The starting design is an antibody Fv set against its target, the replisome organizer. All structures and binding outcomes here are computed predictions, and none has been measured in an assay.

Target sequence: MARKRMISPNFWTDEKVGECSVQERLLFMGLISNADDEGYGRANPKLLKSLIFPYDDLRASDLEKWLSHLGGLKMLVLYKYEEQTYYYLPNFLKHQTINKPTETDFPRLETERCSITTVVIQ

Starting design: VH: QVQLQQSGPGLVKPSGTLSLTCAVSGASNILNLYWSWVRQSPGRGLEWIGGILGNVLTRYSPSLKSRVTMSVDQPKNQFSLHLTSVTAADTAVYYCARLTDKNGYWGQGTLVTVSS VL: DIQLTQSPSSLSVSVGDRVTITCRASQAIYTRLAWYQQKPGKAPKLLLYAASKLQSGVPSRFSGSGSGTDFTLTISSLQPEDFATYYCQHNHLGKFFGGGTKVEIK

Folding the sequences together gives this model.
């Protein structure tokens, strides 16, 4: 269920955010606002383009690149379950205050047949 | 399916480092999976120490996080626990585990005694 | 982080008794709760997952209920093999356990 989300003031000075492009920062904010109450969402690039960048002339491959980079910075975890790709925001709940949170409709990371697709930048 | 075999010394001197390794069989790529360590001391219950998801995500119990590290050795299909500055309070049976939404797979347990 | 409070810490009961163990989470955890049974010298054994779903091979006398913060494990008619310690566990990336409930013969 969609809700208004909080953004920590400390987000803007985090070193990982300094390695993000402006577009990647905006994408990350969009992921926060579109995540469910447990910090999960679908990582389909066409879907995310329509949800976050509906008025921009962008390709799905741009979002794929940006998602991959955010994953490499450990700002999100990308994973696959039954041929679908999802994201998890590992610090989401640390920054939100959610009354009576709604259970995720997505497979959780602890699900036995999930596989991680994130490539961490060294 | 998943099978976990622990190894490591059962005796550690005070102020030393406890080090344990868990060898995994029956899983094709341990970097894609979440692995945990759990301990149980006499007079206390089960205590989750932490978990590691490949090289992507690490979670540590707040009470232990200043002294604990975990790692994955993908070529050897193993993951490891290190607990520094140990005291007698760290004497426990240590388990490696694969704890999923539907299953719990546990190593055989290793009694680690902290003693001179 | 999630704290789980189990009660009671121990029970002295007889074969055939109905046993009820409770687990309360410090914040909502939905149905992300597992119940484990442990006998001395053995690794824990998963009984229930997703708060109420029986693991394969677990007798139907075991049942679970709850969602959110308050959870219950019930053994409808205790058998001799059920004397053990029982743990609830928040089943997420943090795998926090409750303090345990020792079920002993009266």
């Amino acid at each position: 269920m969609a809700r208004k989300r909080m953004i920590s003031p400390n987000f803007w000075t985090d070193e990982k955010v300094g390695e993000c492009s402006v577009q990647e920062r905006l994408l990350f904010m969009g992921l926060i606002s579109n995540a469910d109450d447990e910090g999960y969402g679908r990582a389909n690039p066409k879907l995310l383009k329509s949800l976050i960048f509906p008025y921009d002339d962008l390709r799905a491959s741009d979002l794929e690149k940006w998602l991959s980079h955010l994953g490499g910075l450990k700002m999100l975890v990308l994973y696959k379950y039954e041929e679908q790709t999802y994201y998890y925001l590992p610090n989401f709940l640390k920054h939100q205050t959610i009354n009576k949170p709604t259970e995720t409709d997505f497979p959780r990371l602890e699900t036995e047949r999930c596989s991680i697709t994130t490539v961490v930048i060294q | 399916q998943v099978q976990l075999q622990q190894s490591g010394p059962g005796l550690v001197k005070p102020s030393g480092t406890l080090s344990l390794t868990c060898a995994v069989s029956g899983a094709s790529n341990i970097l894609n999976l979440y692995w945990s360590w759990v301990r149980q001391s006499p007079g206390r219950g089960l205590e989750w120490i932490g978990g590691i998801l490949g090289n992507v995500l690490t979670r540590y119990s707040p009470s232990l996080k200043s002294r604990v590290t975990m790692s994955v050795d993908q070529p050897k299909n193993q993951f490891s626990l290190h607990l520094t500055s140990v005291t007698a309070a760290d004497t426990a049976v240590y388990y490696c585990a694969r704890l999923t939404d539907k299953n719990g797979y546990w190593g055989q347990g290793t009694l680690v005694t902290v003693s001179s | 982080d999630i704290q789980l409070t189990q009660s009671p810490s121990s029970l002295s009961v007889s074969v055939g008794d109905r046993v009820t163990i409770t687990c309360r989470a410090s914040q909502a955890i939905y149905t992300r709760l597992a119940w484990y049974q442990q006998k001395p010298g053995k690794a824990p054994k998963l009984l229930l997952y997703a708060a109420s779903k029986l693991q394969s091979g677990v007798p139907s006398r075991f049942s679970g209920s709850g969602s959110g913060t308050d959870f219950t494990l019930t053994i409808s008619s205790l058998q001799p093999e059920d004397f053990a310690t029982y743990y609830c566990q928040h089943n997420h990336l943090g795998k926090f356990f409750g303090g345990g409930t020792k079920v002993e013969i009266k």

Binder residues carry H: or L: for the heavy or light chain, and target residues have no prefix. Numbering runs sequentially along each chain, without an antibody numbering scheme.

In CDR-H2, H:L53, H:N55 and H:V56 cover a hydrophobic patch of L109, I116, T118 and V120, while H:R59 hydrogen-bonds to the backbone of P90. CDR-H3 follows the target loop from E110 to E112, with H:D101 pairing backbone to backbone with E110, and H:N103 and H:Y105 hydrogen-bonding to E112. On the light chain, L:Y30 rests against P101 and E103, and L:L93 against Y88 and L109. L:R32 forms salt bridges with E38 and E110 but also lies near the positive charge of R108.

The first design, L:H92->S, honestly looks like an improvement in predicted binding. This CDR-L3 histidine only grazes Y40, Y88 and E110, and serine keeps just the faint contact with E110. No new bond explains the gain, though a small side chain may fit more easily where the ring contributes little. This design becomes the current lead.

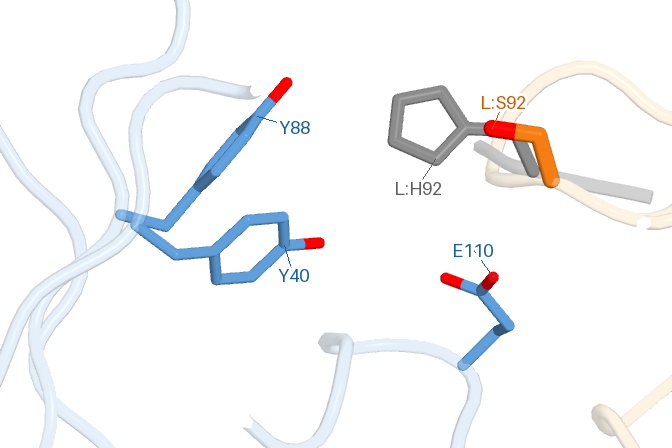
L:H92->S beside Y40, Y88 and E110, with the old side chain gray, the new one orange and target residues blue. These views use one predicted model apiece and draw its polar contacts as dashes; the text follows the consensus of the predictions, so the two can differ.

With L:N91->L, affinity for the target will probably stay put. Asparagine and leucine both just brush E110 from CDR-L3, so trading an amide for a hydrophobic group seems to matter little. The mutation is not kept.

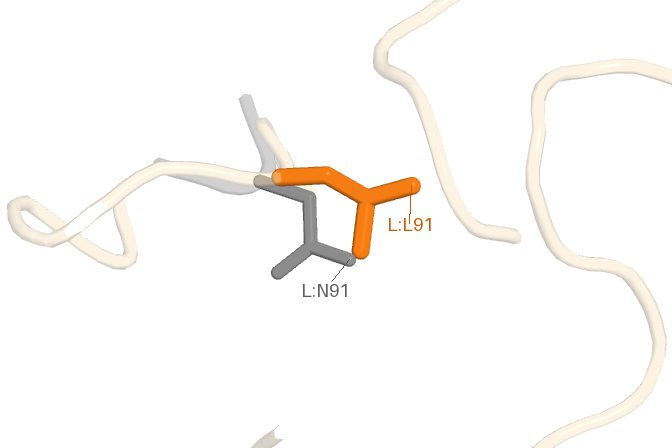
L:N91->L, with no target residue near enough to be drawn.

The combination H:N55->S + L:R32->S + L:N91->S is predicted to reduce affinity. H:S55 gives up contact with V120 and hydrogen-bonds to K74 through its backbone, while L:S91 remains marginal. In CDR-L1, L:S32 hydrogen-bonds to R108 but loses the salt bridges to E38 and E110. Removing that long side chain is a plausible cost, although the mutations arrive together and none can be singled out. The current lead stands.

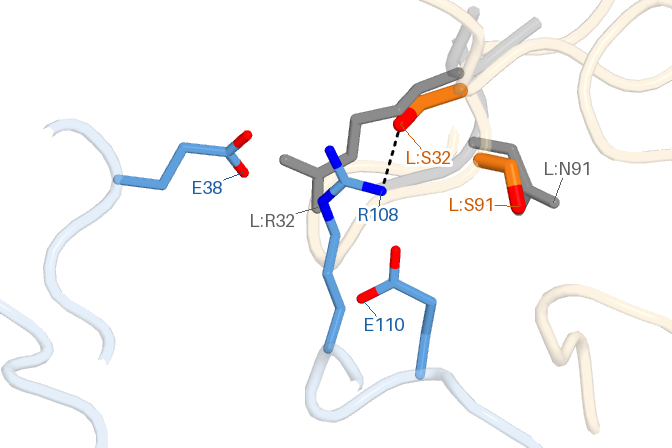
L:R32->S + L:N91->S near E38, R108 and E110.

Carrying H:N32->M, the binder is expected to bind like the current lead. In the lead, this CDR-H1 asparagine skims C114, S115 and I116. Methionine settles against S115 and I116 and makes a backbone hydrogen bond with the latter. The closer contact brings no clear benefit, and asparagine stays.

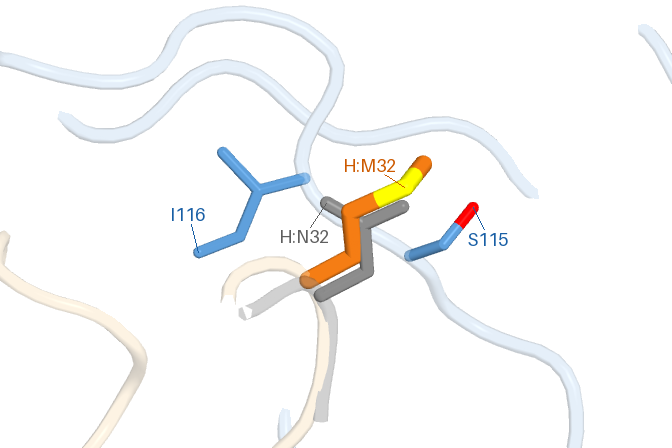
H:N32->M beside S115 and I116.

In mutant L:L93->I, predicted binding is diminished. Leucine reaches both Y88 and L109 from CDR-L3, whereas isoleucine holds only L109, and the salt bridge from L:R32 to E110 disappears as well. The two side chains are equally large, so shape is the likely issue, since isoleucine branches closer to the backbone. Leucine is retained.

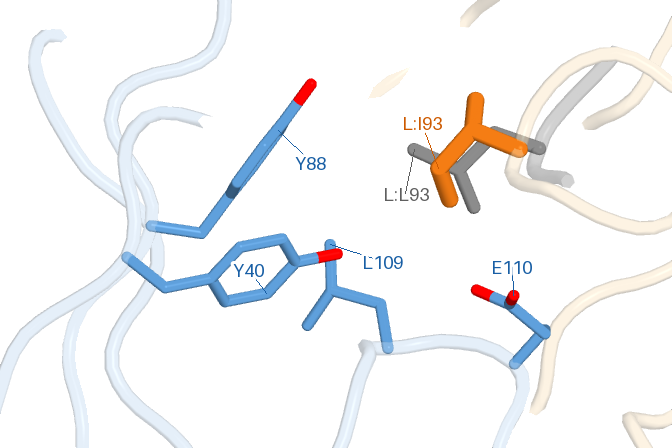
L:L93->I among Y40, Y88, L109 and E110.

H:N32->D looks like an improvement in the model. Aspartate skims C114, S115 and I116 just as asparagine does, while H:V56 shifts from V77 to I116. The contacts at the mutated site do not explain the gain, but since methionine makes no difference there, charge may count for more than bulk. This is now the current lead.

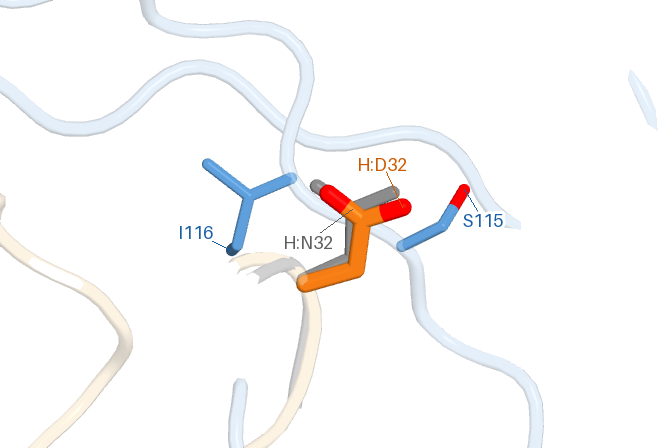
H:N32->D beside S115 and I116.

In the event of L:Y30->K, affinity will probably decrease. The CDR-L1 tyrosine lies against E103 and hydrogen-bonds to the backbone of P101, and lysine exchanges these contacts for a salt bridge with D105. The effects spread: H:Y34, H:L57 and L:I29 gain contacts, but H:N55 leaves V120 and H:V56 leaves I116 and T118. The new charge pair apparently cannot repay the loss of the ring and the loosened hydrophobic patch, and tyrosine stays.

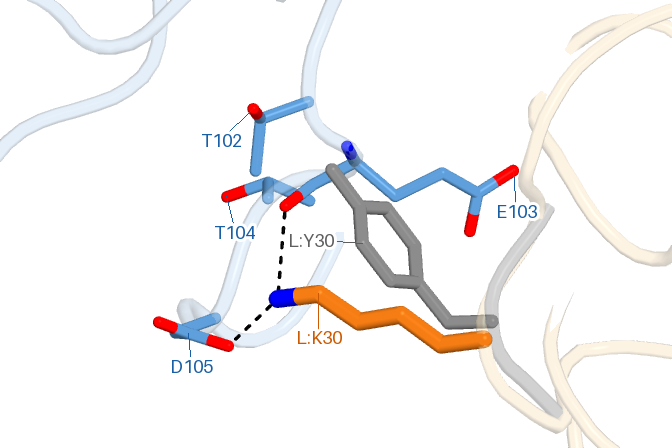
L:Y30->K near T102, E103, T104 and D105, with the old binder laid onto the new pose.

The H:N55->A variant is predicted to be affinity-neutral. Alanine loses the contact with V120 but keeps the hydrogen bond to K74, which uses the binder's backbone and needs no particular side chain. Its neighbor H:V56 moves from I116 to V77. The amide seems dispensable, but the current lead is unchanged.

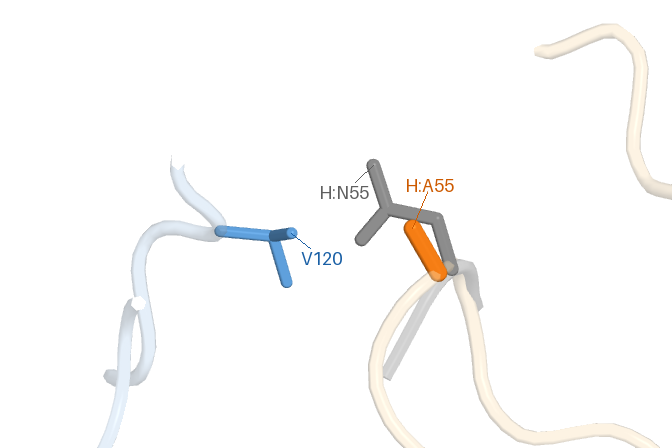
H:N55->A beside V120.

Carrying L:K95->A, the binder is predicted to bind far better than the current lead. The CDR-L3 lysine has only a glancing contact with E110, and alanine has no lasting contact at all. Elsewhere, H:D32 closes in on C114 and I116 and hydrogen-bonds to the I116 backbone, while H:T100 lets go of E112 and H:D101 loses its backbone bond with E110. Trimming the lysine may let the binder seat differently, though these exchanges hardly explain so large a gain. The mutation is carried forward.

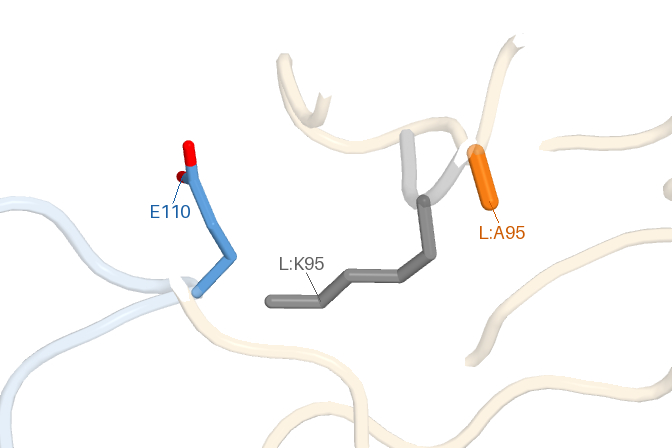
L:K95->A near E110.

In mutant H:W35->L + L:R32->Y + L:G94->E, predicted binding is enhanced. Neither H:35 nor L:94 touches the target consistently, before or after. Tyrosine at L:32 gives up the salt bridge with E110, but it lies against E38 and R108, hydrogen-bonds to E38 and removes the like-charge pairing with R108. H:T100 and H:N103 gain hydrogen bonds to E112, while H:D32 eases away from C114 and I116, and H:L33 from R113.

A large, neutral side chain may suit this mix of charges, which would also fit the poorer prediction for the combination containing little L:S32. Still, no design isolates the tyrosine, and all three mutations pass into the current lead together.

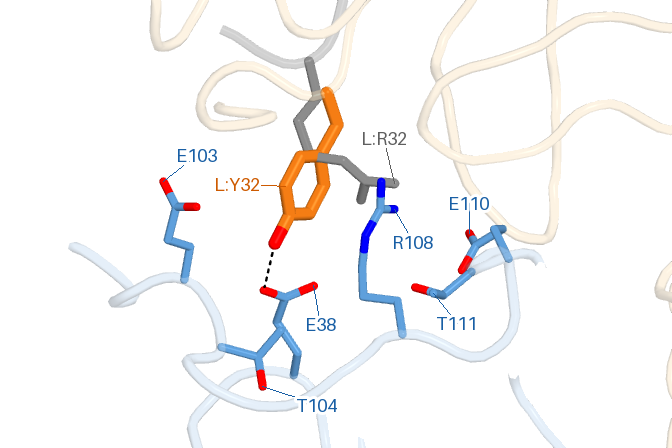
L:R32->Y among E38, E103, T104, R108, E110 and T111.

L:Y30->W honestly looks like a wash for predicted affinity. Tryptophan covers E38, P101, T102 and E103, as tyrosine now does, and adds a hydrogen bond to the P101 backbone. Set beside the lysine result, this suggests that an aromatic face is what matters here. Tyrosine remains.

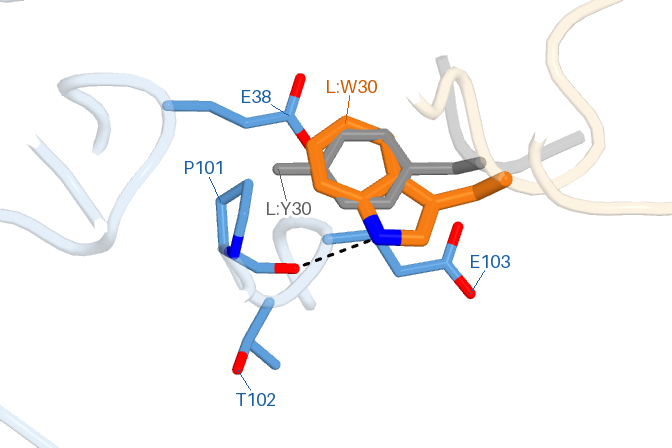
L:Y30->W against E38, P101, T102 and E103.

With H:L57->N, affinity will probably fall sharply. The CDR-H2 leucine rests against P90, but the asparagine variant yields no reliable model of the complex, so its contacts cannot be read. A polar amide is presumably a poor substitute against the nonpolar proline ring. The current lead keeps leucine.

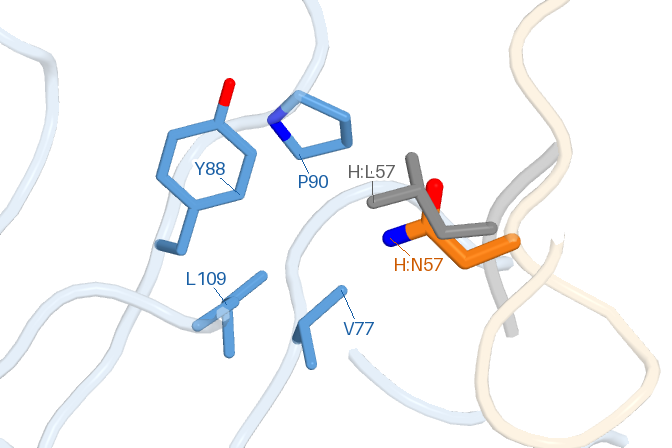
H:L57->N near V77, Y88, P90 and L109, with the variant laid onto the earlier design's pose.

L:N91->Q is modelled as an affinity-neutral change. By this stage, L:N91 hydrogen-bonds to R108 through both its side chain and its backbone. Glutamine keeps only the backbone bond, and L:L93 loses a contact with E110. As with leucine earlier, the side chain here seems to matter little, and the mutation is set aside.

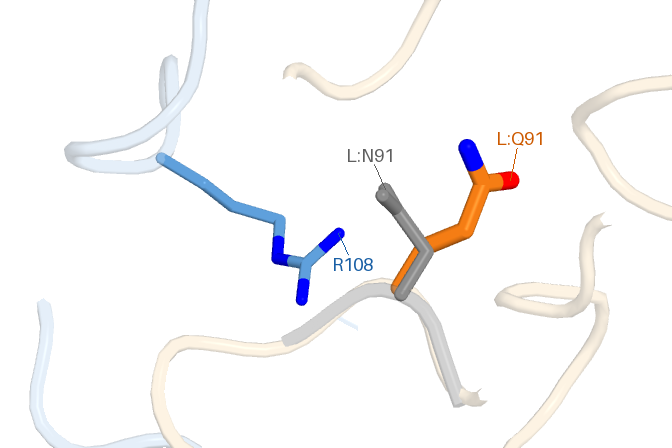
L:N91->Q beside R108.

Carrying H:Y105->F, the binder is expected to bind about as well as the current lead. Without the hydroxyl, this CDR-H3 residue loses its hydrogen bond to E112 and only brushes it. That bond may be redundant, because H:T100 and H:N103 also engage E112 in the lead. Tyrosine is kept.

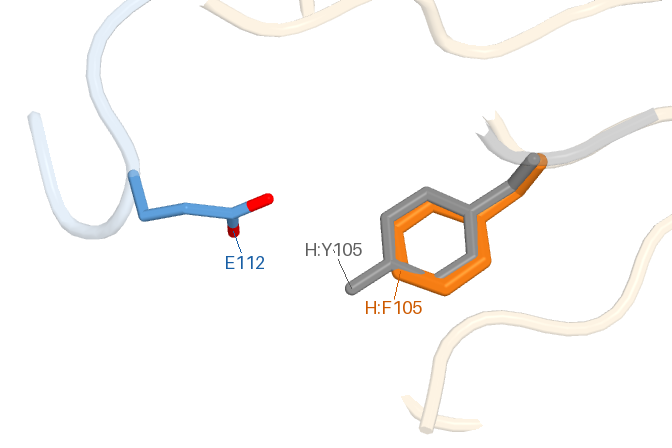
H:Y105->F beside E112.

The best design overall combines H:N32->D + H:W35->L + L:R32->Y + L:H92->S + L:G94->E + L:K95->A. It is predicted to bind far better than the start, with a confidently modelled interface.

Final design: VH: QVQLQQSGPGLVKPSGTLSLTCAVSGASNILDLYLSWVRQSPGRGLEWIGGILGNVLTRYSPSLKSRVTMSVDQPKNQFSLHLTSVTAADTAVYYCARLTDKNGYWGQGTLVTVSS VL: DIQLTQSPSSLSVSVGDRVTITCRASQAIYTYLAWYQQKPGKAPKLLLYAASKLQSGVPSRFSGSGSGTDFTLTISSLQPEDFATYYCQHNSLEAFFGGGTKVEIK

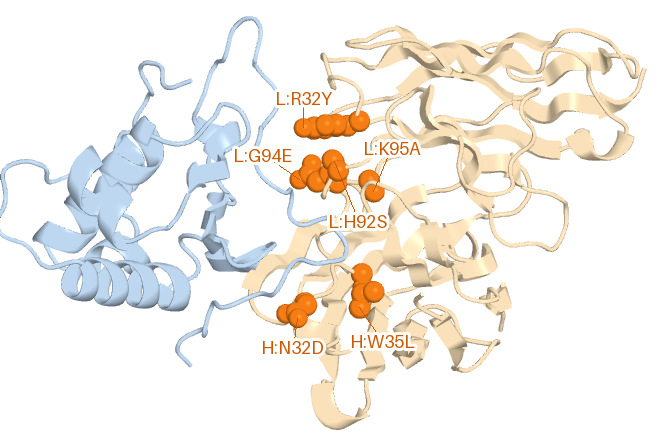
The final complex, with the target pale blue, the binder pale orange and side chains that differ from the start as orange spheres.

For this target, the predictions favor well-shaped hydrophobic contacts: leucine at H:57 against P90, leucine at L:93 against Y88 and L109, and an aromatic ring at L:30 along P101 to E103. H:L53 and H:V56 cover the patch around I116, and H:R59 bonds to Y88 and P90, although these positions were never varied. CDR-H3 supplies polar partners for E110 to E112, where the H:Y105 hydroxyl appears optional.

The predictions also favor aspartate at H:32, small side chains at L:92 and especially L:95, and tyrosine at L:32 between E38 and R108, the last supported only alongside H:L35 and L:E94. H:55 and L:91 tolerate the single substitutions tried. Avoid asparagine at H:57, isoleucine at L:93, and lysine at L:30 or L:95, because nearby target acids do not by themselves make a positive charge favorable.